The target is the 50S ribosomal protein L7ae from Bacillaceae.

Target sequence: MNDKALSFLGLAARAGELKSGDDTVLKTVQAKKAHLVIVAGDASANTIKKFTDKTSFYSCPFRVAGTKADLGAAIGKEARTILSVTERGFAKKLIKLIDEEIK

Starting binder sequence: SEFVRELAENLRRIRNVLEDLLKSAKPQFREDLKYYIKVIQELEKKVPEIENASDEEAKEIVEEIRETKKKVDKLLDAIYIAYDEAAQ

The two are predicted to dock like this:
Amino acid sequence: MNDKALSFLGLAARAGELKSGDDTVLKTVQAKKAHLVIVAGDASANTIKKFTDKTSFYSCPFRVAGTKADLGAAIGKEARTILSVTERGFAKKLIKLIDEEIK
Amino acid sequence: SEFVRELAENLRRIRNVLEDLLKSAKPQFREDLKYYIKVIQELEKKVPEIENASDEEAKEIVEEIRETKKKVDKLLDAIYIAYDEAAQ
């Protein structure tokens, strides 16, 4: 992930619009409260597959981006495998920033 | 209508998830995966009927879809738990 996406992720965290943790993020997806799920690129294949399938099932935008270390550092915490963005505006901006880097 | 189109797209996404899981499924999940793929395919055919159905008929189709989705989601959970146990 580029510095702009990581910086904005930190902003979303400070605004209280991020959730982390396998069960917590899954619950936000199932409740249709997640507007973007980010899974670290160095997450296990099983974790990536699980969230690919679950976000597809619930029609939730999904991206594999960054590393566990990147995601944790961006929100001022230890390594994080998975995040959900629970506010639509933050989610749309993050998607654009992530997709600009990948393209 | 937008509702009918979104519902059809959701069922197609669910079927794609099931079909992908079937490719590498453990034996204990294969029959359930095949069963729900078939059920979802039949529901996909019913979704367009909602446009011209009576209110009662439309409600029955939507409820059948809702109940099927609950059962499929539980099957997915069982599969992922089994994958996590195998990875240890």

All structures and binding effects described here are computed predictions rather than measurements.

Design 1 carries K69S + Y80Q, which the prediction says leaves the binder holding the target far less tightly than the starting sequence does. Both positions lie in binder helix 3. Originally, K69 rests against target F57, while the Y80 ring lies across target K50, D53 and K54 and offers a hydrogen bond to D53. The mutant cannot be placed reliably on the target, so its contacts are unknown. Both replacements are smaller and plausibly give up packing surface, but their effects cannot be separated here. The starting sequence remains the current lead.

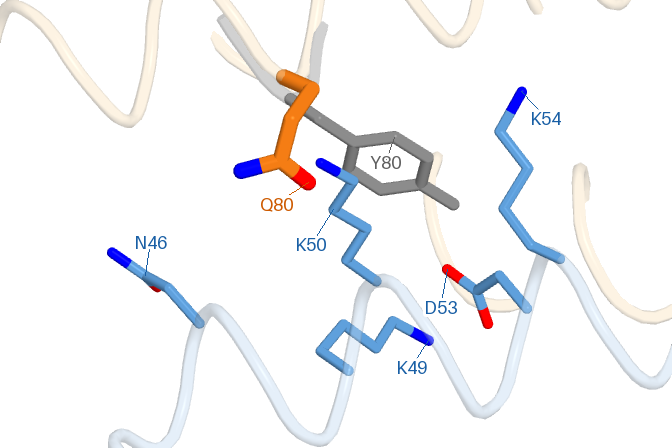
Y80Q, laid onto the earlier pose, near target N46, K49, K50, D53 and K54, with the old side chain gray, the new one orange and target residues blue. Only one of the repeated predictions is pictured each time, with dashes for its possible hydrogen bonds; the discussion ignores those that don't recur across predictions.

In design 2, D77E + Y83H renders the modelled binder much less sticky toward the target. In helix 3 of the current lead, D77 forms a salt bridge with target K54, and the backbone of Y83 hydrogen-bonds to target N46. No dependable complex emerges for the mutant. Glutamate keeps the negative charge but carries it farther out, and histidine offers a smaller, more polar ring. Either could be responsible, and neither is kept.

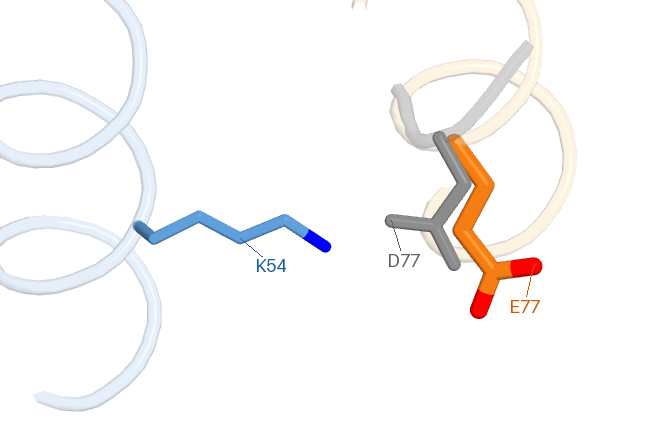
D77E, laid onto the earlier pose, beside target K54.

Design 3 introduces R13Q + Y80D into the current lead and produces a large predicted loss in binding. R13, in binder helix 1, only grazes target S56 and S59, whereas binder Y80 covers target K50, D53 and K54. The mutant's position on the target is uncertain. Aspartate at 80 would remove the ring and bring a negative charge near target D53, making it the likelier culprit, although the pair does not prove this. Both mutations are dropped.

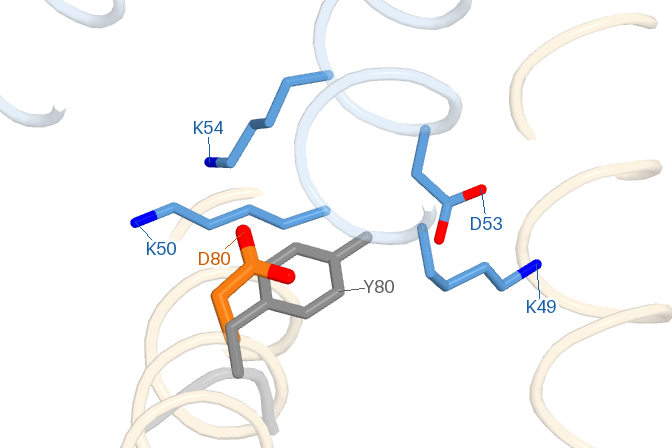
Y80D, laid onto the earlier pose, with target K49, K50, D53 and K54.

After R13N + V72I, in design 4, the predicted affinity for the target is higher. In binder helix 1, N13 skims target S56 and S59 much as the arginine does. In helix 3, I72 sits against target F57, as does the valine it replaces. These unchanged partners do not explain the gain. The extra carbon of isoleucine may fill the space beside F57 better, or losing a positive charge may suit a lysine-rich target surface. Neither mutation can be credited alone, and both pass into the current lead.

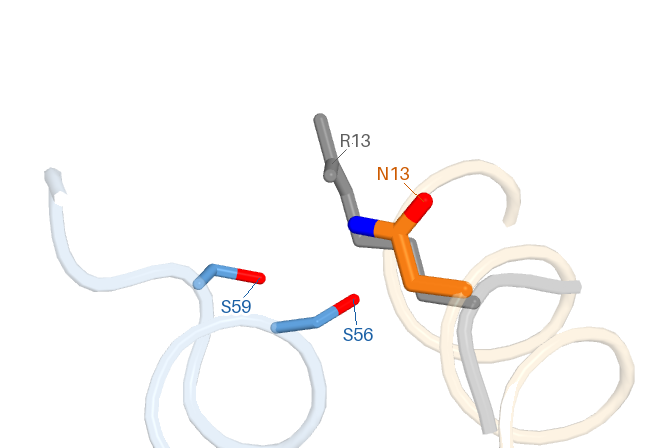
R13N alongside target S56 and S59.

If the binder undergoes D73L, as in design 5, its complex with the target is expected to form far less readily. In the current lead, this helix 3 aspartate hydrogen-bonds to target Q30 and Y58, pairs with the charge of K54, and lies against F57 and Y58. Leucine has a similar branched shape, but its side chain can make neither hydrogen bonds nor a salt bridge. The mutant has no trustworthy bound arrangement, suggesting that the site needs polar chemistry as well as shape. D73 stays.

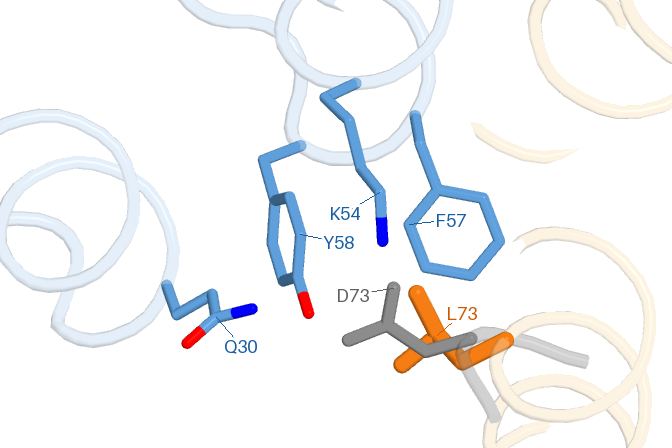
D73L among target Q30, K54, F57 and Y58.

Design 6, V17R, is predicted to be a much looser binder than the current lead. V17, in binder helix 1, rests against target D53. An arginine might seem a natural partner for that acid, yet the model settles on no clear way for the mutant to bind. A reasonable inference is that the helices approach too closely here for a long side chain, whatever its charge. Valine is retained.

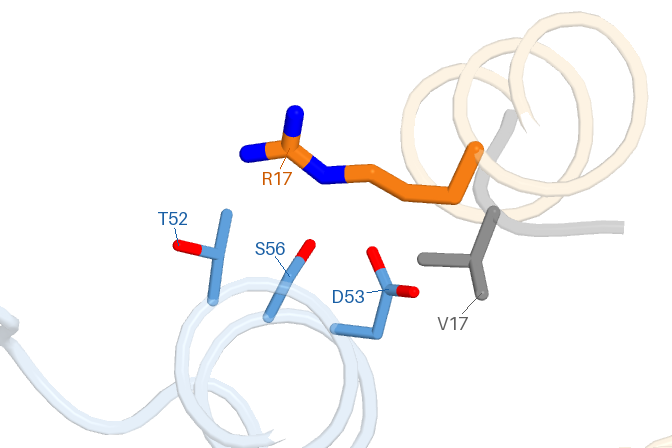
V17R near target T52, D53 and S56.

In design 7, Y80R is expected to leave the binder gripping the target far less tightly. The binder loses the tyrosine that spans target K50, D53 and K54, and no reliable complex remains to inspect. Arginine could in principle pair with D53, but it would also put a positive charge between two lysines. A neutral ring probably suits the hydrocarbon stems of those lysines better, and the mutation is set aside.

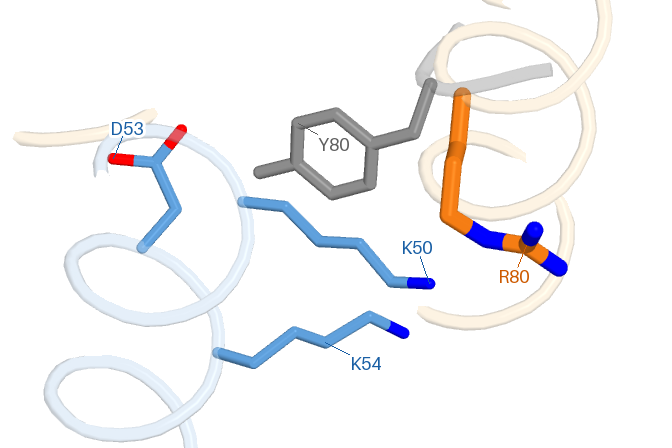
Y80R, laid onto the earlier pose, with target K50, D53 and K54.

In the model of design 8, D77Q makes the binder adhere much less well to the target. Glutamine at this helix 3 position can still form hydrogen bonds, but it lacks the charge that aspartate uses to pair with target K54. The mutant's contacts cannot be assigned with confidence. Charge probably matters, and design 2, where glutamate appears alongside another mutation, leaves open whether side-chain length does too. D77 is kept.

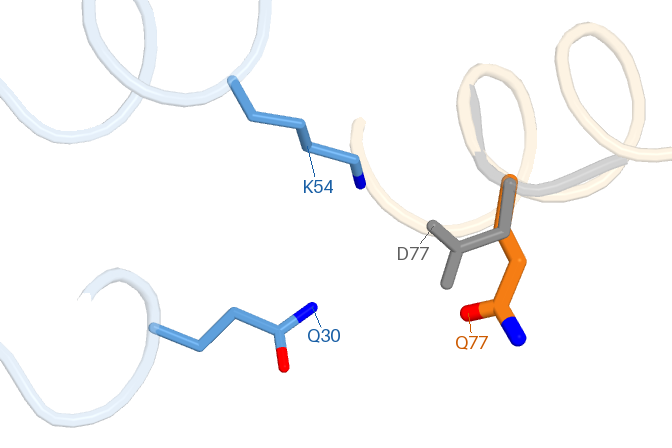
D77Q with target Q30 and K54.

Introduced into the current lead, I14F + I72L gives design 9 a large loss in computed binding. I14 in binder helix 1 and I72 in helix 3 both touch target F57, flanking its ring. The mutant finds no convincing placement. Phenylalanine may take up room that the target's ring needs, while leucine branches at a different point from isoleucine and may reshape the pocket wall. The pair cannot distinguish these possibilities, and both isoleucines remain.

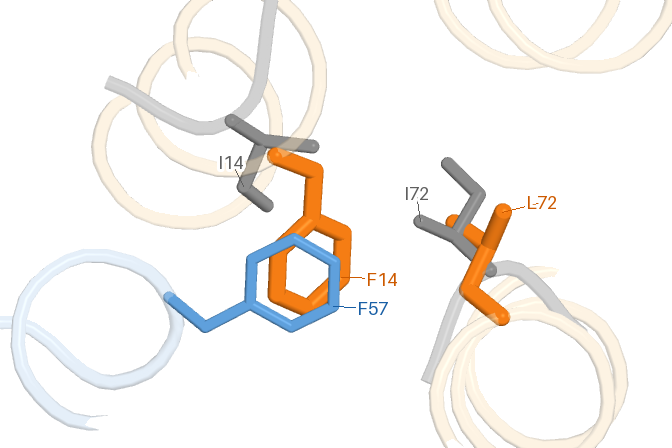
I14F + I72L around target F57.

After I14Y, in design 10, the computed affinity is far lower. The contact between binder I14 and target F57 gives way to a complex too uncertain to interpret. Because position 72 is untouched, an aromatic residue at 14 is here sufficient for the loss. This supports the idea that a ring at this position crowds F57 out of its pocket. The current lead is unchanged.

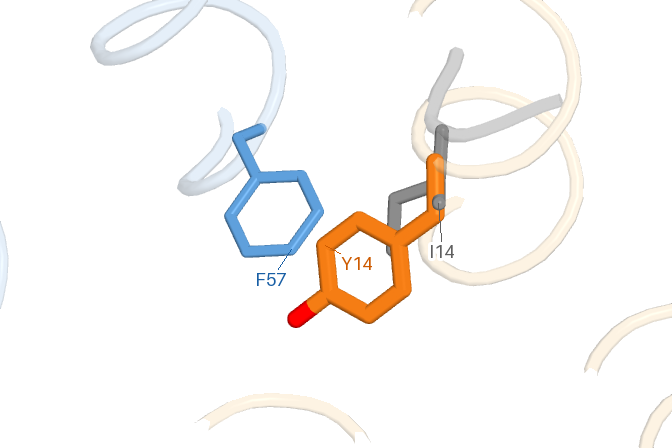
I14Y next to target F57.

If the binder takes Y80Q alone, as in design 11, the complex is predicted to form much less readily. This mutation also appears in design 1, but here binder K69 is intact, and the mutant still lacks a well-defined place on the target. Glutamine could donate a hydrogen bond to target D53, as tyrosine does, but it cannot lay a broad, flat face over K50, D53 and K54. Hydrogen-bonding ability alone seems insufficient, and Y80 stays.

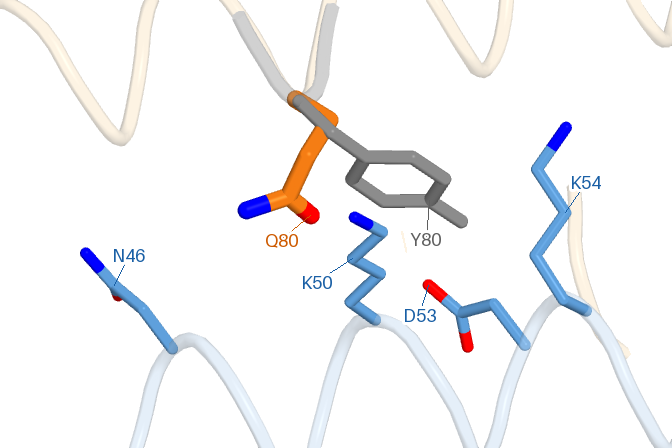
Y80Q facing target N46, K50, D53 and K54.

Design 12, D73M + A87I, comes out as a far looser binder than the current lead in the prediction. Binder A87, near the end of helix 3, only brushes target N46, whereas D73 ties together target Q30, K54, F57 and Y58. Neither new side chain can be located reliably against the target. Methionine, like leucine in design 5, removes the carboxylate, which could account for the result, although a contribution from A87I cannot be excluded. Neither is carried forward.

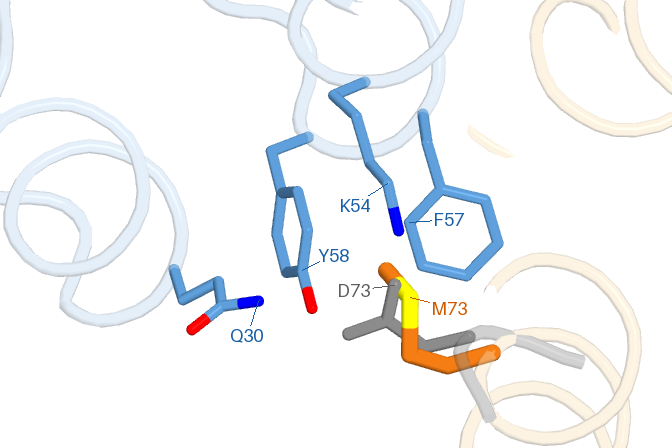
D73M among target Q30, K54, F57 and Y58.

In design 13, I14V leaves the binder holding the target more tightly, according to the model. Valine lies against target F57 just as isoleucine does, so the contacts alone do not account for the gain. It keeps the branched, hydrophobic character while being one carbon smaller. Taken with the aromatic replacements at this helix 1 position, the result suggests that F57 settles better when given a little more room. V14 joins N13 and I72 in the current lead.

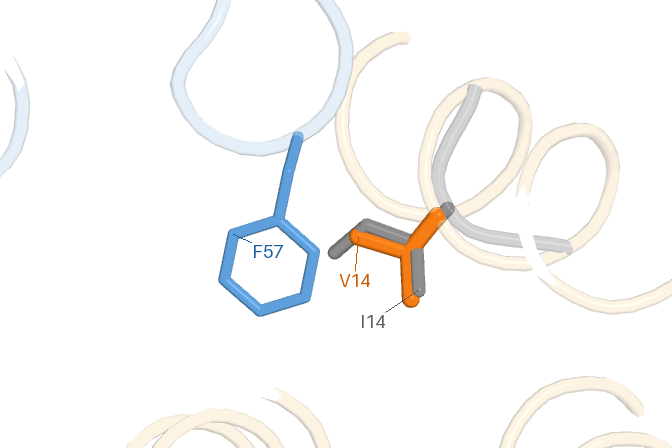
I14V next to target F57.

In design 14, N10F + Y80R renders the modelled binder far less sticky toward the target. N10, in binder helix 1, hydrogen-bonds to target S59 and to the backbone of F57, which a phenylalanine side chain cannot do. The mutant also gives up the ring over target K50, D53 and K54, and its binding geometry is unresolved. Since Y80R is already very damaging in design 7, this pair says little about N10F itself. Both are discarded.

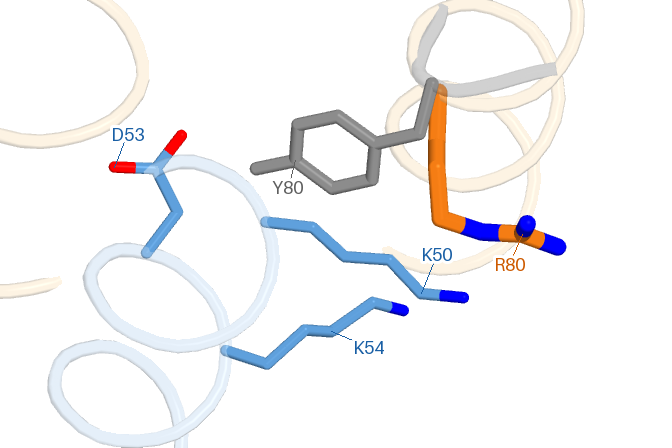
Y80R, laid onto the earlier pose, near target K50, D53 and K54.

Placed in the current lead, D20F produces a large predicted loss in binding for design 15. Binder D20, in helix 1, has mixed surroundings: it forms a salt bridge with target K49 but also sits near the like charge of target D53. Phenylalanine would remove attraction and repulsion together, and it yields no credible complex. The salt bridge may be worth more than the repulsion costs, or the ring may simply be too bulky. D20 is retained.

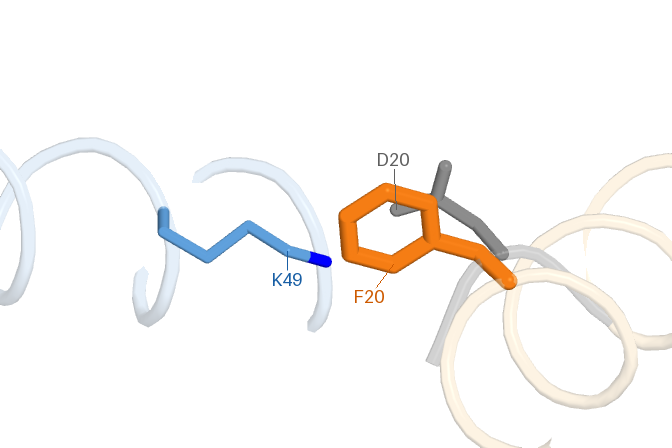
D20F beside target K49.

After N10Y, in design 16, the predicted affinity is much lower. Here the new contacts can be inspected. Binder Y10 lies against target F57 and Y58, replacing the asparagine's hydrogen bonds to S59 and the F57 backbone. Elsewhere in helix 1, binder E9 gains a hydrogen bond to target S59, N13 gains one to the backbone of target S56, V17 reaches target F57, and D20 no longer sits close to target D53. In helix 3, however, binder K69 and I72 both lose touch with F57. The larger residue appears to shift the interface, and the new contacts seem a poor trade for the original hydrogen bonds and a well-enclosed F57. N10 stays.

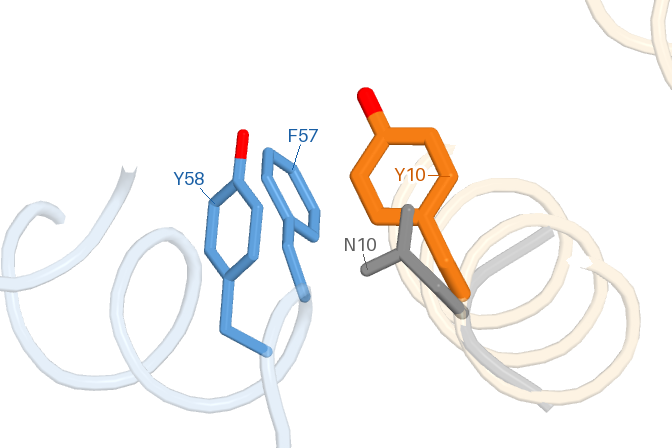
N10Y with target F57 and Y58, the old binder laid onto the new pose.

If the binder undergoes Y83M, as in design 17, its complex with the target is expected to form more readily. In the current lead, Y83 near the end of helix 3 makes only glancing contact with target N46. M83 hydrogen-bonds to N46 through its own backbone, an interaction that tyrosine also makes in the starting design. The side chain's role is therefore probably indirect: methionine is flexible and favors helices, and it may let this end of the binder sit more comfortably. The mutation enters the current lead.

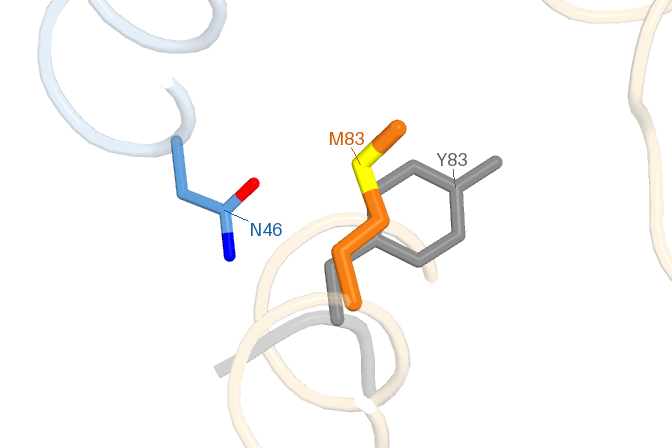
Y83M beside target N46.

Design 18, V17H, is computed to bind far more loosely than the current lead. The compact valine against target D53 becomes a polar ring, and the model cannot position the mutant with any certainty. Histidine and the arginine of design 6 are both larger and more polar than valine, so either crowding or the cost of burying a polar group could explain the two results. V17 is kept.

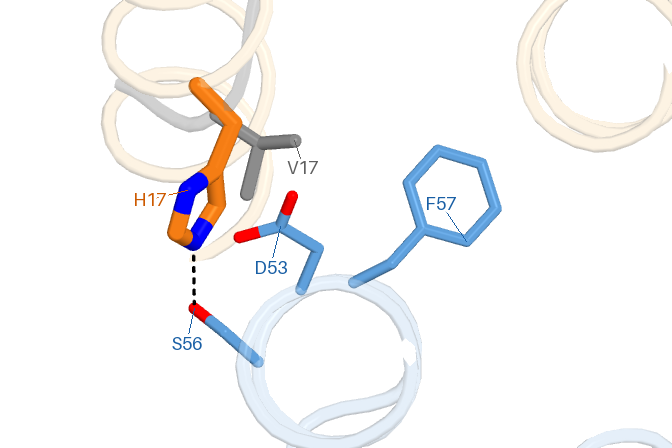
V17H near target D53, S56 and F57.

The best binder overall is design 17, which carries R13N + I14V + V72I + Y83M. It is predicted to bind far better than the starting sequence, and its interface is modelled with confidence.

Final binder sequence: SEFVRELAENLRNVRNVLEDLLKSAKPQFREDLKYYIKVIQELEKKVPEIENASDEEAKEIVEEIRETKKKIDKLLDAIYIAMDEAAQ

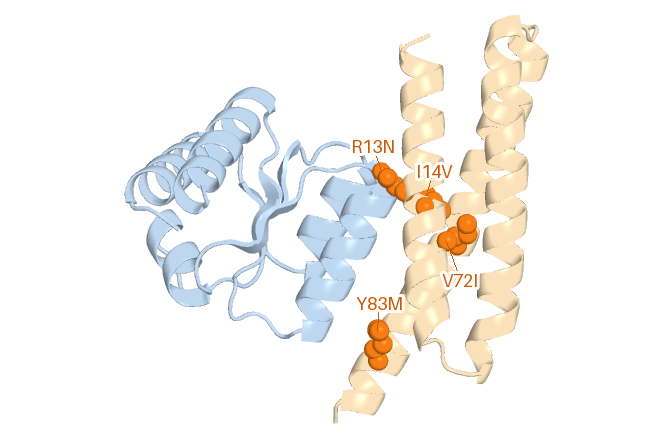
The whole final complex, with the target pale blue, the binder pale orange and the side chains that differ from the start shown as orange spheres.

The predictions favor a binder that encloses target F57 between helices 1 and 3, using V14, K69, I72, D73 and L76. Binder position 14 does best with a small, branched hydrophobic residue, and position 17 likewise favors valine against target D53. Isoleucine at 72 is supported only together with asparagine at 13, which hydrogen-bonds to target S59 in the final complex. Farther along helix 3, position 80 favors tyrosine over every replacement tried, probably because it both covers target K50, D53 and K54 and hydrogen-bonds to D53.

Around this packing, the predictions favor short polar side chains with specific partners. Binder N10 engages target S59 and the F57 backbone, binder D20 pairs with target K49, and binder D73 and D77 pair with target K54, with D73 also hydrogen-bonding to target Q30 and Y58. At the end of helix 3, methionine is preferred to tyrosine at 83, and its backbone joins binder D84 in hydrogen-bonding to target N46. The changes to avoid are aromatic rings at binder positions 10 and 14, large polar residues at 17, uncharged replacements for the aspartates at 20, 73 and 77, and the loss of tyrosine at 80.